# Reshaping a nanobody interface on a DUF4440 protein

## The starting design and how it sits

The starting design is a 114-residue nanobody (VHH) set against a DUF4440 domain-containing protein from Alphaproteobacteria.

Starting nanobody: QVQLVESGGGLVQAGGSLRLSCAASGSISDAEEAGWYRQAPGKQRELVAAILRSGIIFYADSVKGRFTLSRDNAKNTVYLQMNSLKPEDTAVYYCNVLLGRLYWGQGTQVTVSS

Target: MTSVQTPEDMSPALAAAFNARDLDAMAALYEDEAVLIDEAGAKHQGIAAIKSALKDMLESGGVMTSSARLAVIVGDIALSGADWWLDPGDGGETLEGRSLEVLRRQSDGSWRYLIDCPSGFDKG

In silico complex, binder last:
């Protein structure tokens, strides 16, 4: 199970788990009571709802890459963000976006998502 | 531009081992990610193992404990040691590197016979 020790590794770790098609590894990056805000602005609260949304993402396929762009740490909270790209692999257009997320440091020193917004605030 | 060339694939019996190499034409010491994917016929290309900028190595669940990823920055080479191979590991294996942009090799075939 992947353990993220610095906020900058979170988005790349999620991308790696996505690319490995490993739903459990993706879900493990979230707190049980986290919120995922999808591209339509819908909230998925709690790990059960988040896993369902992540499963739907996995079924779309493709190869995701992610580059961390922002990490601001105050105590046990981080504001983090990354540029990401999704290549569908079928010759289709590469999708891209800029995420924004709030992370929380766990008692073992690892970080997990508290709030994850893959499309940030630039979704129209 | 970085070119990636994979080698070390081939035919092996189940339980056997192979070592894949991925030689890069330039420095990969600053790569944001380097690793290996595989694709079997009719399936999605999937990550096998990747080393992140921080040095953390991610392994797909299906290969944990059997495959070992390593990187030699002096040789600009990424290695995948594959032990205890299973027929399910049969695929084309692709090296990749994220260095400002995503680079792929052309792939090397690994075939594991029962």
């Amino acid at each position: 199970m992947t353990s993220v020790q610095t906020p900058e590794d979170m988005s790349p770790a999620l991308a790696a788990a996505f690319n490995a098609r490993d739903l459990d590894a993706m879900a493990a990056l979230y707190e049980d009571e986290a919120v995922l805000i999808d591209e339509a602005g819908a909230k998925h609260q709690g790990i059960a709802a988040i896993k369902s949304a992540l499963k739907d993402m996995l079924e779309s396929g493709g190869v995701m890459t992610s580059s961390a762009r922002l990490a601001v740490i105050v105590g046990d909270i981080a504001l983090s963000g990354a540029d990401w790209w999704l290549d569908p692999g079928d010759g289709g257009e590469t999708l891209e976006g800029r995420s924004l997320e709030v992370l929380r440091r766990q008692s073992d020193g690892s970080w997990r998502y508290l709030i994850d917004c893959p499309s940030g605030f630039d979704k129209g | 531009q970085v070119q990636l060339v994979e080698s070390g694939g081939g035919l092996v019996q189940a339980g056997g081992s192979l070592r894949l190499s991925c030689a890069a034409s330039g420095s990969i010491s600053d790569a944001e990610e380097a690793g290996w994917y595989r694709q079997a016929p009719g399936k999605q290309r999937e990550l096998v193992a990747a080393i992140l900028r921080s040095g953390i190595i991610f392994y797909a669940d299906s290969v944990k404990g059997r495959f070992t990823l390593s990187r030699d920055n002096a040789k600009n080479t990424v290695y995948l040691q594959m032990n205890s191979l299973k027929p399910e590991d049969t695929a084309v294996y692709y090296c990749n590197v994220l260095l400002g942009r995503l680079y792929w090799g052309q792939g090397t075939q690994v075939t594991v016979s029962s």

All structures and binding changes here come from computer predictions of the interface, not from measurements. Numbering is sequential along each chain and follows no antibody scheme.

The binder's CDR2 lies along a helical surface, where S54 hydrogen-bonds to target D9, L52 rests on target P12, and F58 covers a cluster of alanines. CDR3 faces the target's strands, with L98 and L102 against target T65, while E32 in CDR1 hydrogen-bonds to target S67. Framework residues Y37, Q44, R45, L47 and W104 add contacts around target N19, R21 and V63.

Each trial is compared with the parent sequence, the best design up to that point. All substitutions are in the binder.

## The CDR2 and CDR3 contacts

Trial 1. What does I56L+F58G+L102P do? Binder I56 grazes target S3 and D9, F58 covers target A16, A17, A20 and A25, and L102 touches target T65.

Prediction: The variant comes out far behind, with no reliable pose. Losing an aromatic ring or constraining CDR3 with proline could each hurt, but their effects cannot be separated.

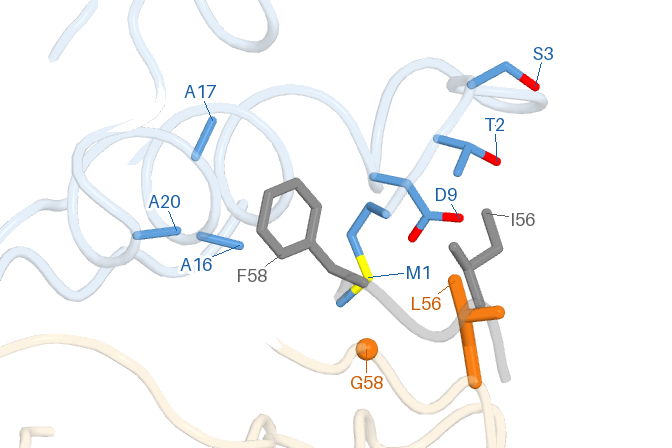
F58G and I56L near target D9, A16, A17 and A20, with old side chains gray, new ones orange and target residues blue. Only one of the repeated predictions is pictured each time, with dashes for its possible hydrogen bonds; the text goes by what most predictions agree on, which may be fewer bonds.

Trial 2. Binder S54 hydrogen-bonds to target D9, so what follows from S54G?

Prediction: It is strongly deleterious in the model, which cannot place the binder with confidence. Glycine lacks the hydroxyl and adds flexibility, so CDR2 may lose its hold on the aspartate.

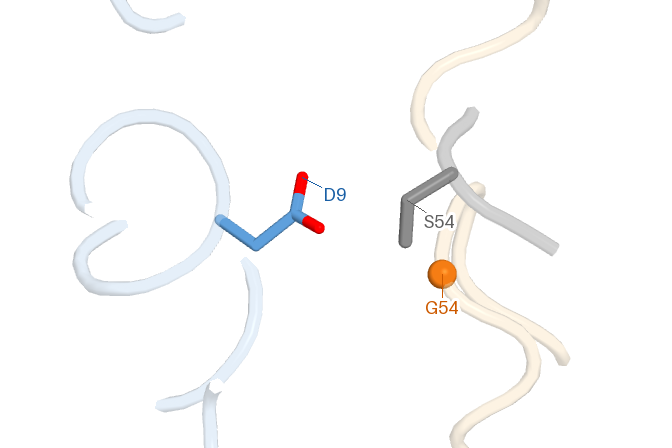
S54G beside target D9.

Trial 3. How does I56K fare, at a CDR2 site that only brushes target S3 and D9?

Prediction: It underperforms badly in silico and yields no dependable pose. A nearby acid evidently does not guarantee a useful salt bridge, perhaps because lysine is too long for this spot.

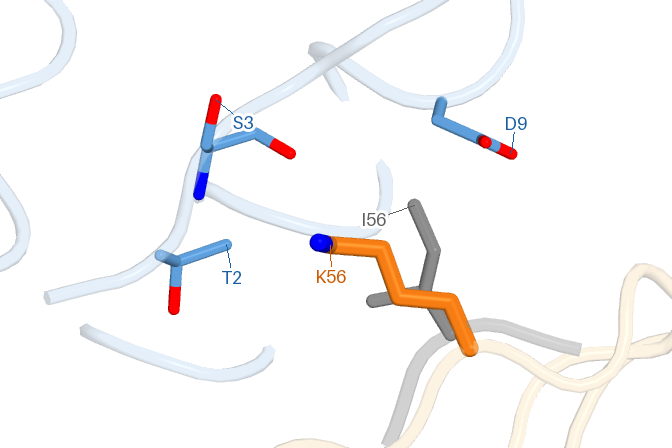
I56K laid onto the parent's pose, near target T2, S3 and D9.

Trial 4. What about L102N, which swaps the CDR3 leucine resting on target T65 for an amide?

Prediction: The substitution is neutral in the model and is not kept. N102 hydrogen-bonds to target T65, apparently trading a small nonpolar contact for a polar one of similar worth.

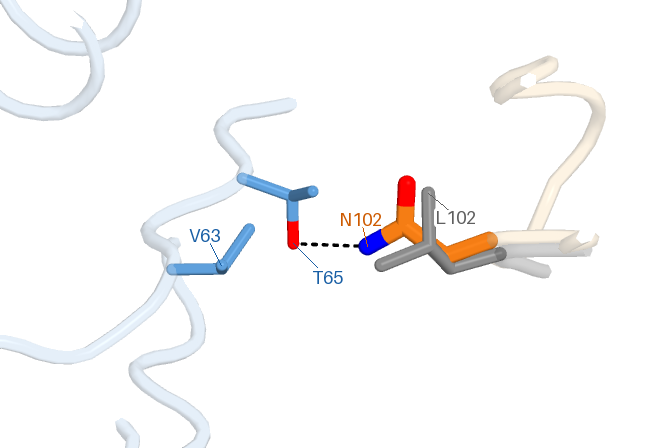
L102N beside target V63 and T65.

## CDR2 and the helical surface

Trial 5. What happens when S54V replaces the hydroxyl that bonds to target D9?

Prediction: The design falls far behind the parent sequence, and its placement is uncertain. Valine's side chain cannot donate a hydrogen bond, so it probably leaves the carboxylate facing a greasy group.

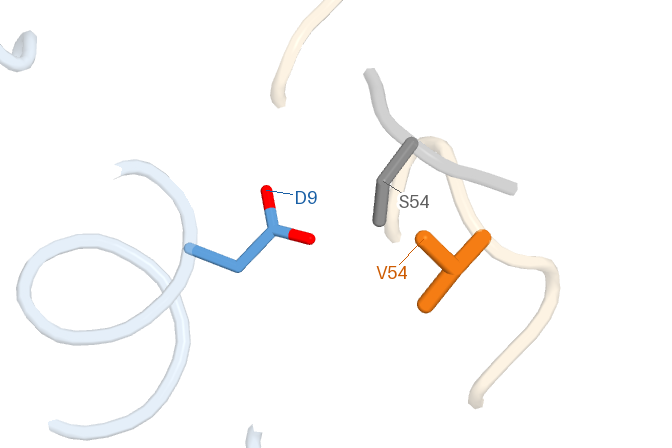
S54V next to target D9.

Trial 6. How does S54I+F58H+L102H compare? The original residues contact target D9, the target's alanine cluster and target T65, respectively.

Prediction: The combination is computed to be strongly deleterious, with no trustworthy pose. Isoleucine shares valine's inability to bond to the aspartate, and histidine is more polar than the residues it replaces, but no single substitution can be blamed.

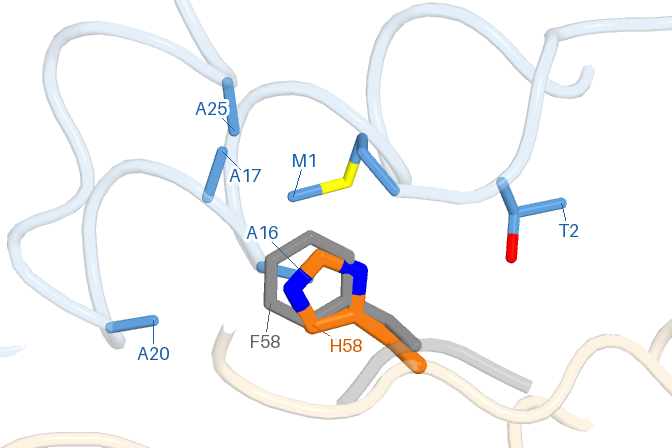
F58H over target A16, A17, A20 and A25.

Trial 7. What does I56R do where isoleucine lightly touches target S3 and D9?

Prediction: It comes out far behind, again without a settled pose. Lysine and arginine together suggest that long, positive side chains suit position 56 poorly, although there are no reliable contacts to show why.

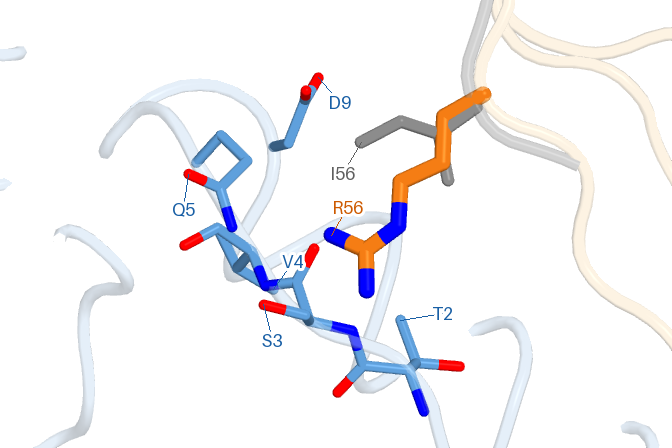
I56R laid onto the parent's pose, near target S3, V4, Q5 and D9.

Trial 8. Binder L52 leans on target P12, so what is the effect of L52V?

Prediction: This conservative change underperforms by a wide margin in silico, leaving no convincing pose. Valine is shorter and branches closer to the backbone, so it may fail to reach the proline.

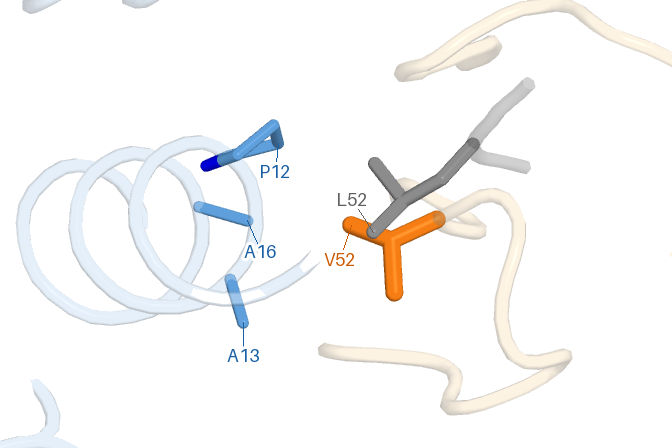
L52V facing target P12, A13 and A16.

Trial 9. What comes of S54R, which changes the serine hydrogen-bonded to target D9?

Prediction: It comes out ahead and becomes the parent sequence. R54 forms a salt bridge with target D9, offering a polar partner that glycine and valine could not, plus a complementary charge. That probably explains the gain, though other contacts move too. Binder Q44 and R53 bond to the backbone of target L58 and S66, respectively, and L52 moves from target P12 to A16. Binder E32 loses its bond to target S67, and F58 leaves target A25.

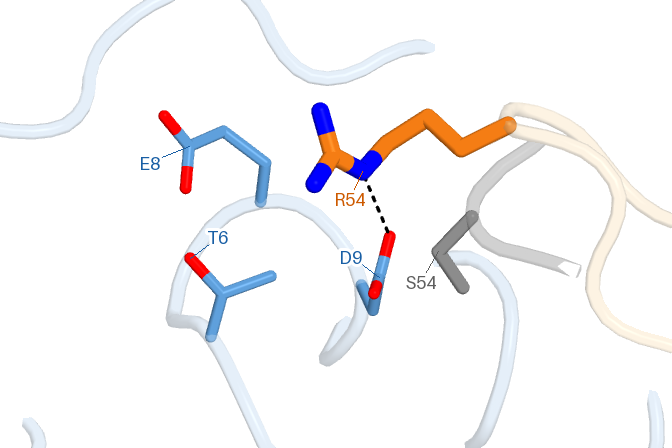
S54R near target T6, E8 and D9.

## Spanning helix and strands

Trial 10. How does R53N+F58Q+L98I fare? Binder R53 bonds to the backbone of target S66 and touches target S67, F58 covers target A16 and A20, and L98 meets target T65.

Prediction: The set is strongly deleterious in the model, and no clear pose emerges. Glutamine may cover the alanines less well than phenylalanine, but either accompanying substitution could also be responsible.

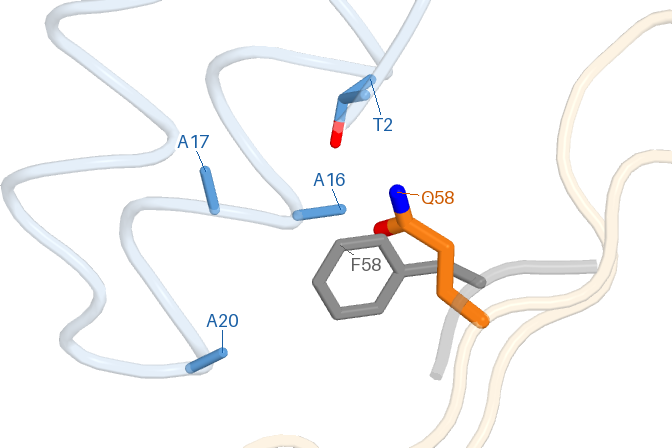
F58Q near target T2, A16, A17 and A20.

Trial 11. What does L52F+I56T+L98F do to residues that currently rest on target A16, D9 and T65, respectively?

Prediction: It outperforms the parent sequence in silico, and all three substitutions carry forward. F52 spreads over target D9, P12, A13 and A16, T56 hydrogen-bonds to target D9, and F98 reaches target T65, S66 and W85. Binder E32 regains its bond to target S67, while Q44 and R53 lose their recently acquired contacts. Broader packing and a short polar partner for the aspartate plausibly help, though the credit belongs to the set.

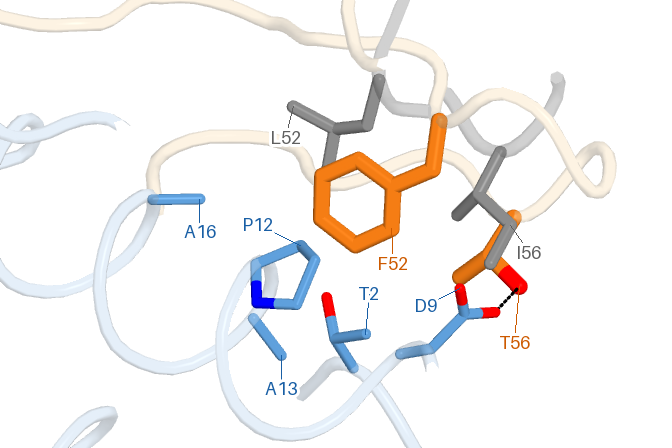
L52F and I56T against target D9, P12, A13 and A16.

Trial 12. What about F52L+R54D+F58Y? Binder F52 covers target D9, P12, A13 and A16, R54 touches target E8 and pairs with target D9, and F58 lies on target A16, A17 and A20.

Prediction: The variant lands far behind and cannot be placed reliably. Repulsion between the new aspartate and the target's acids is a likely cause, although the smaller leucine and tyrosine's added hydroxyl may contribute.

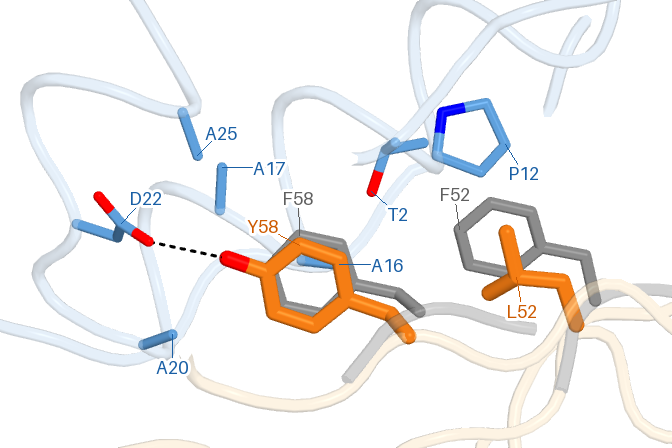
F58Y and F52L near target P12, A16, A20 and D22.

## The strand surface and the interface rim

Trial 13. Binder L102 contacts only target T65, so how does L102F compare?

Prediction: It is beneficial in the model and joins the parent sequence. F102 lies across target V63, T65, W85, L86, D87 and T94, so the ring seems to cover surface beyond the reach of leucine or asparagine. Binder E33 also gains a hydrogen bond and packing with target T65. On the helix, F52 releases target A13 and A16, while F58 gains target P12 and loses target A17.

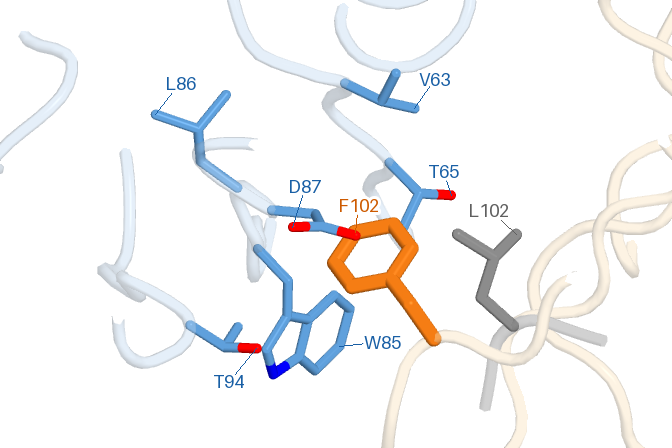
L102F among target V63, T65, W85, L86, D87 and T94.

Trial 14. What is the effect of Y59R, at a CDR2 position that just skims target M1?

Prediction: It comes out about level, so the parent sequence stands. Arginine makes equally little contact with target M1, suggesting that this side chain contributes little to the interface.

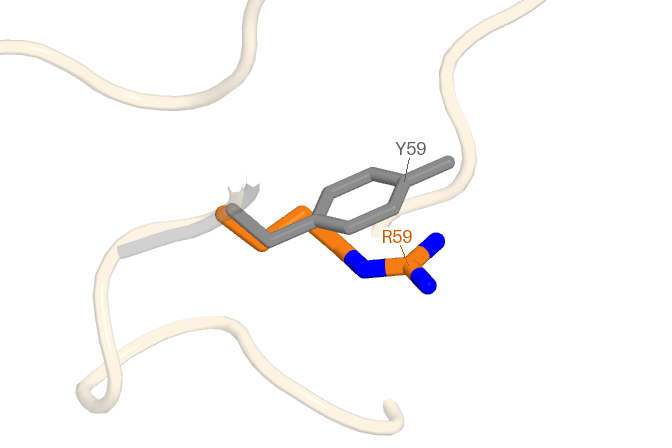
Y59R, with no target residue close enough to be drawn.

Trial 15. What follows from F52L+F98L+F102L? Binder F52 touches target P12, F98 rests on target T65 and W85, and F102 spans the patch around target V63, W85 and D87.

Prediction: The design underperforms heavily in silico, and its pose shifts. L98 and L102 touch only target T65, while L52 meets target D9, P12 and A13. Binder E33 lets go of target T65, and R54 exchanges its salt bridge to target D9 for packing and a backbone hydrogen bond. Reduced coverage of the strands is a plausible cause.

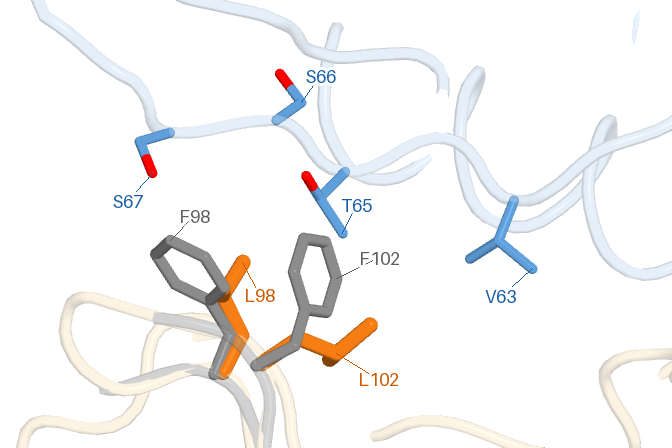
F102L and F98L near target V63, T65, S66 and S67, with the old binder laid onto the new pose.

Trial 16. What does F98L do alone, replacing the ring that contacts target T65 and W85?

Prediction: It comes out far behind and is not kept. The pose shifts, L98 retains target T65 but misses target W85, and binder E33 loses its contacts with target T65. New helix contacts from binder F52 do not compensate. This isolates the value of F98, whose ring probably steadies CDR3 against the tryptophan.

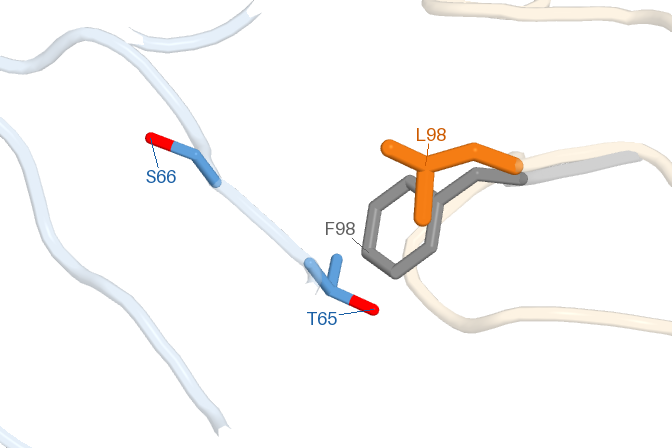
F98L near target T65 and S66, with the old binder laid onto the new pose.

## The whole interface

The best design comes from trial 13 and carries L52F+S54R+I56T+L98F+L102F. It comes out far ahead of the starting design in the prediction, with a confidently modelled interface.

Final nanobody: QVQLVESGGGLVQAGGSLRLSCAASGSISDAEEAGWYRQAPGKQRELVAAIFRRGTIFYADSVKGRFTLSRDNAKNTVYLQMNSLKPEDTAVYYCNVFLGRFYWGQGTQVTVSS

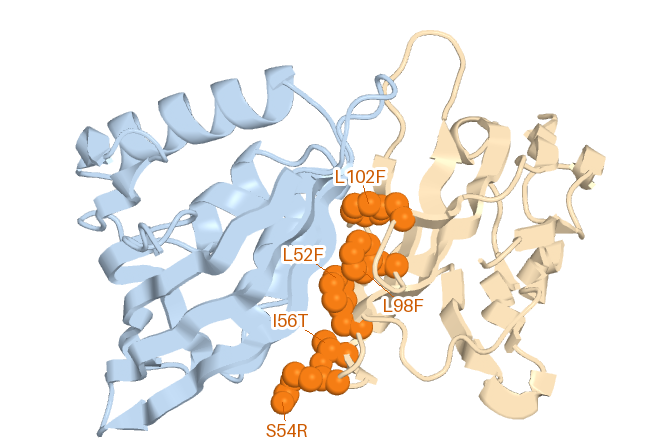
The final complex, with the target pale blue, the binder pale orange and side chains that differ from the start as orange spheres.

On the strands, the predictions favor phenylalanine at binder positions 98 and 102, covering target T65 and W85. At target D9, they favor a hydrogen-bond donor at position 54, with arginine the best of those tried. Single substitutions support each of these choices.

The favored design also has F52 on target P12 and a short, polar T56 beside target D9, though these arrived as part of a set. It keeps F58 on the helix, where every replacement fared poorly but none was tested alone. The framework contacts around target N19, R21 and V63 persist and were never varied.

The predictions argue against glycine, branched nonpolar residues and probably acids at binder position 54. They also disfavor long, positive side chains at 56, valine at 52, and a return to leucine at 98.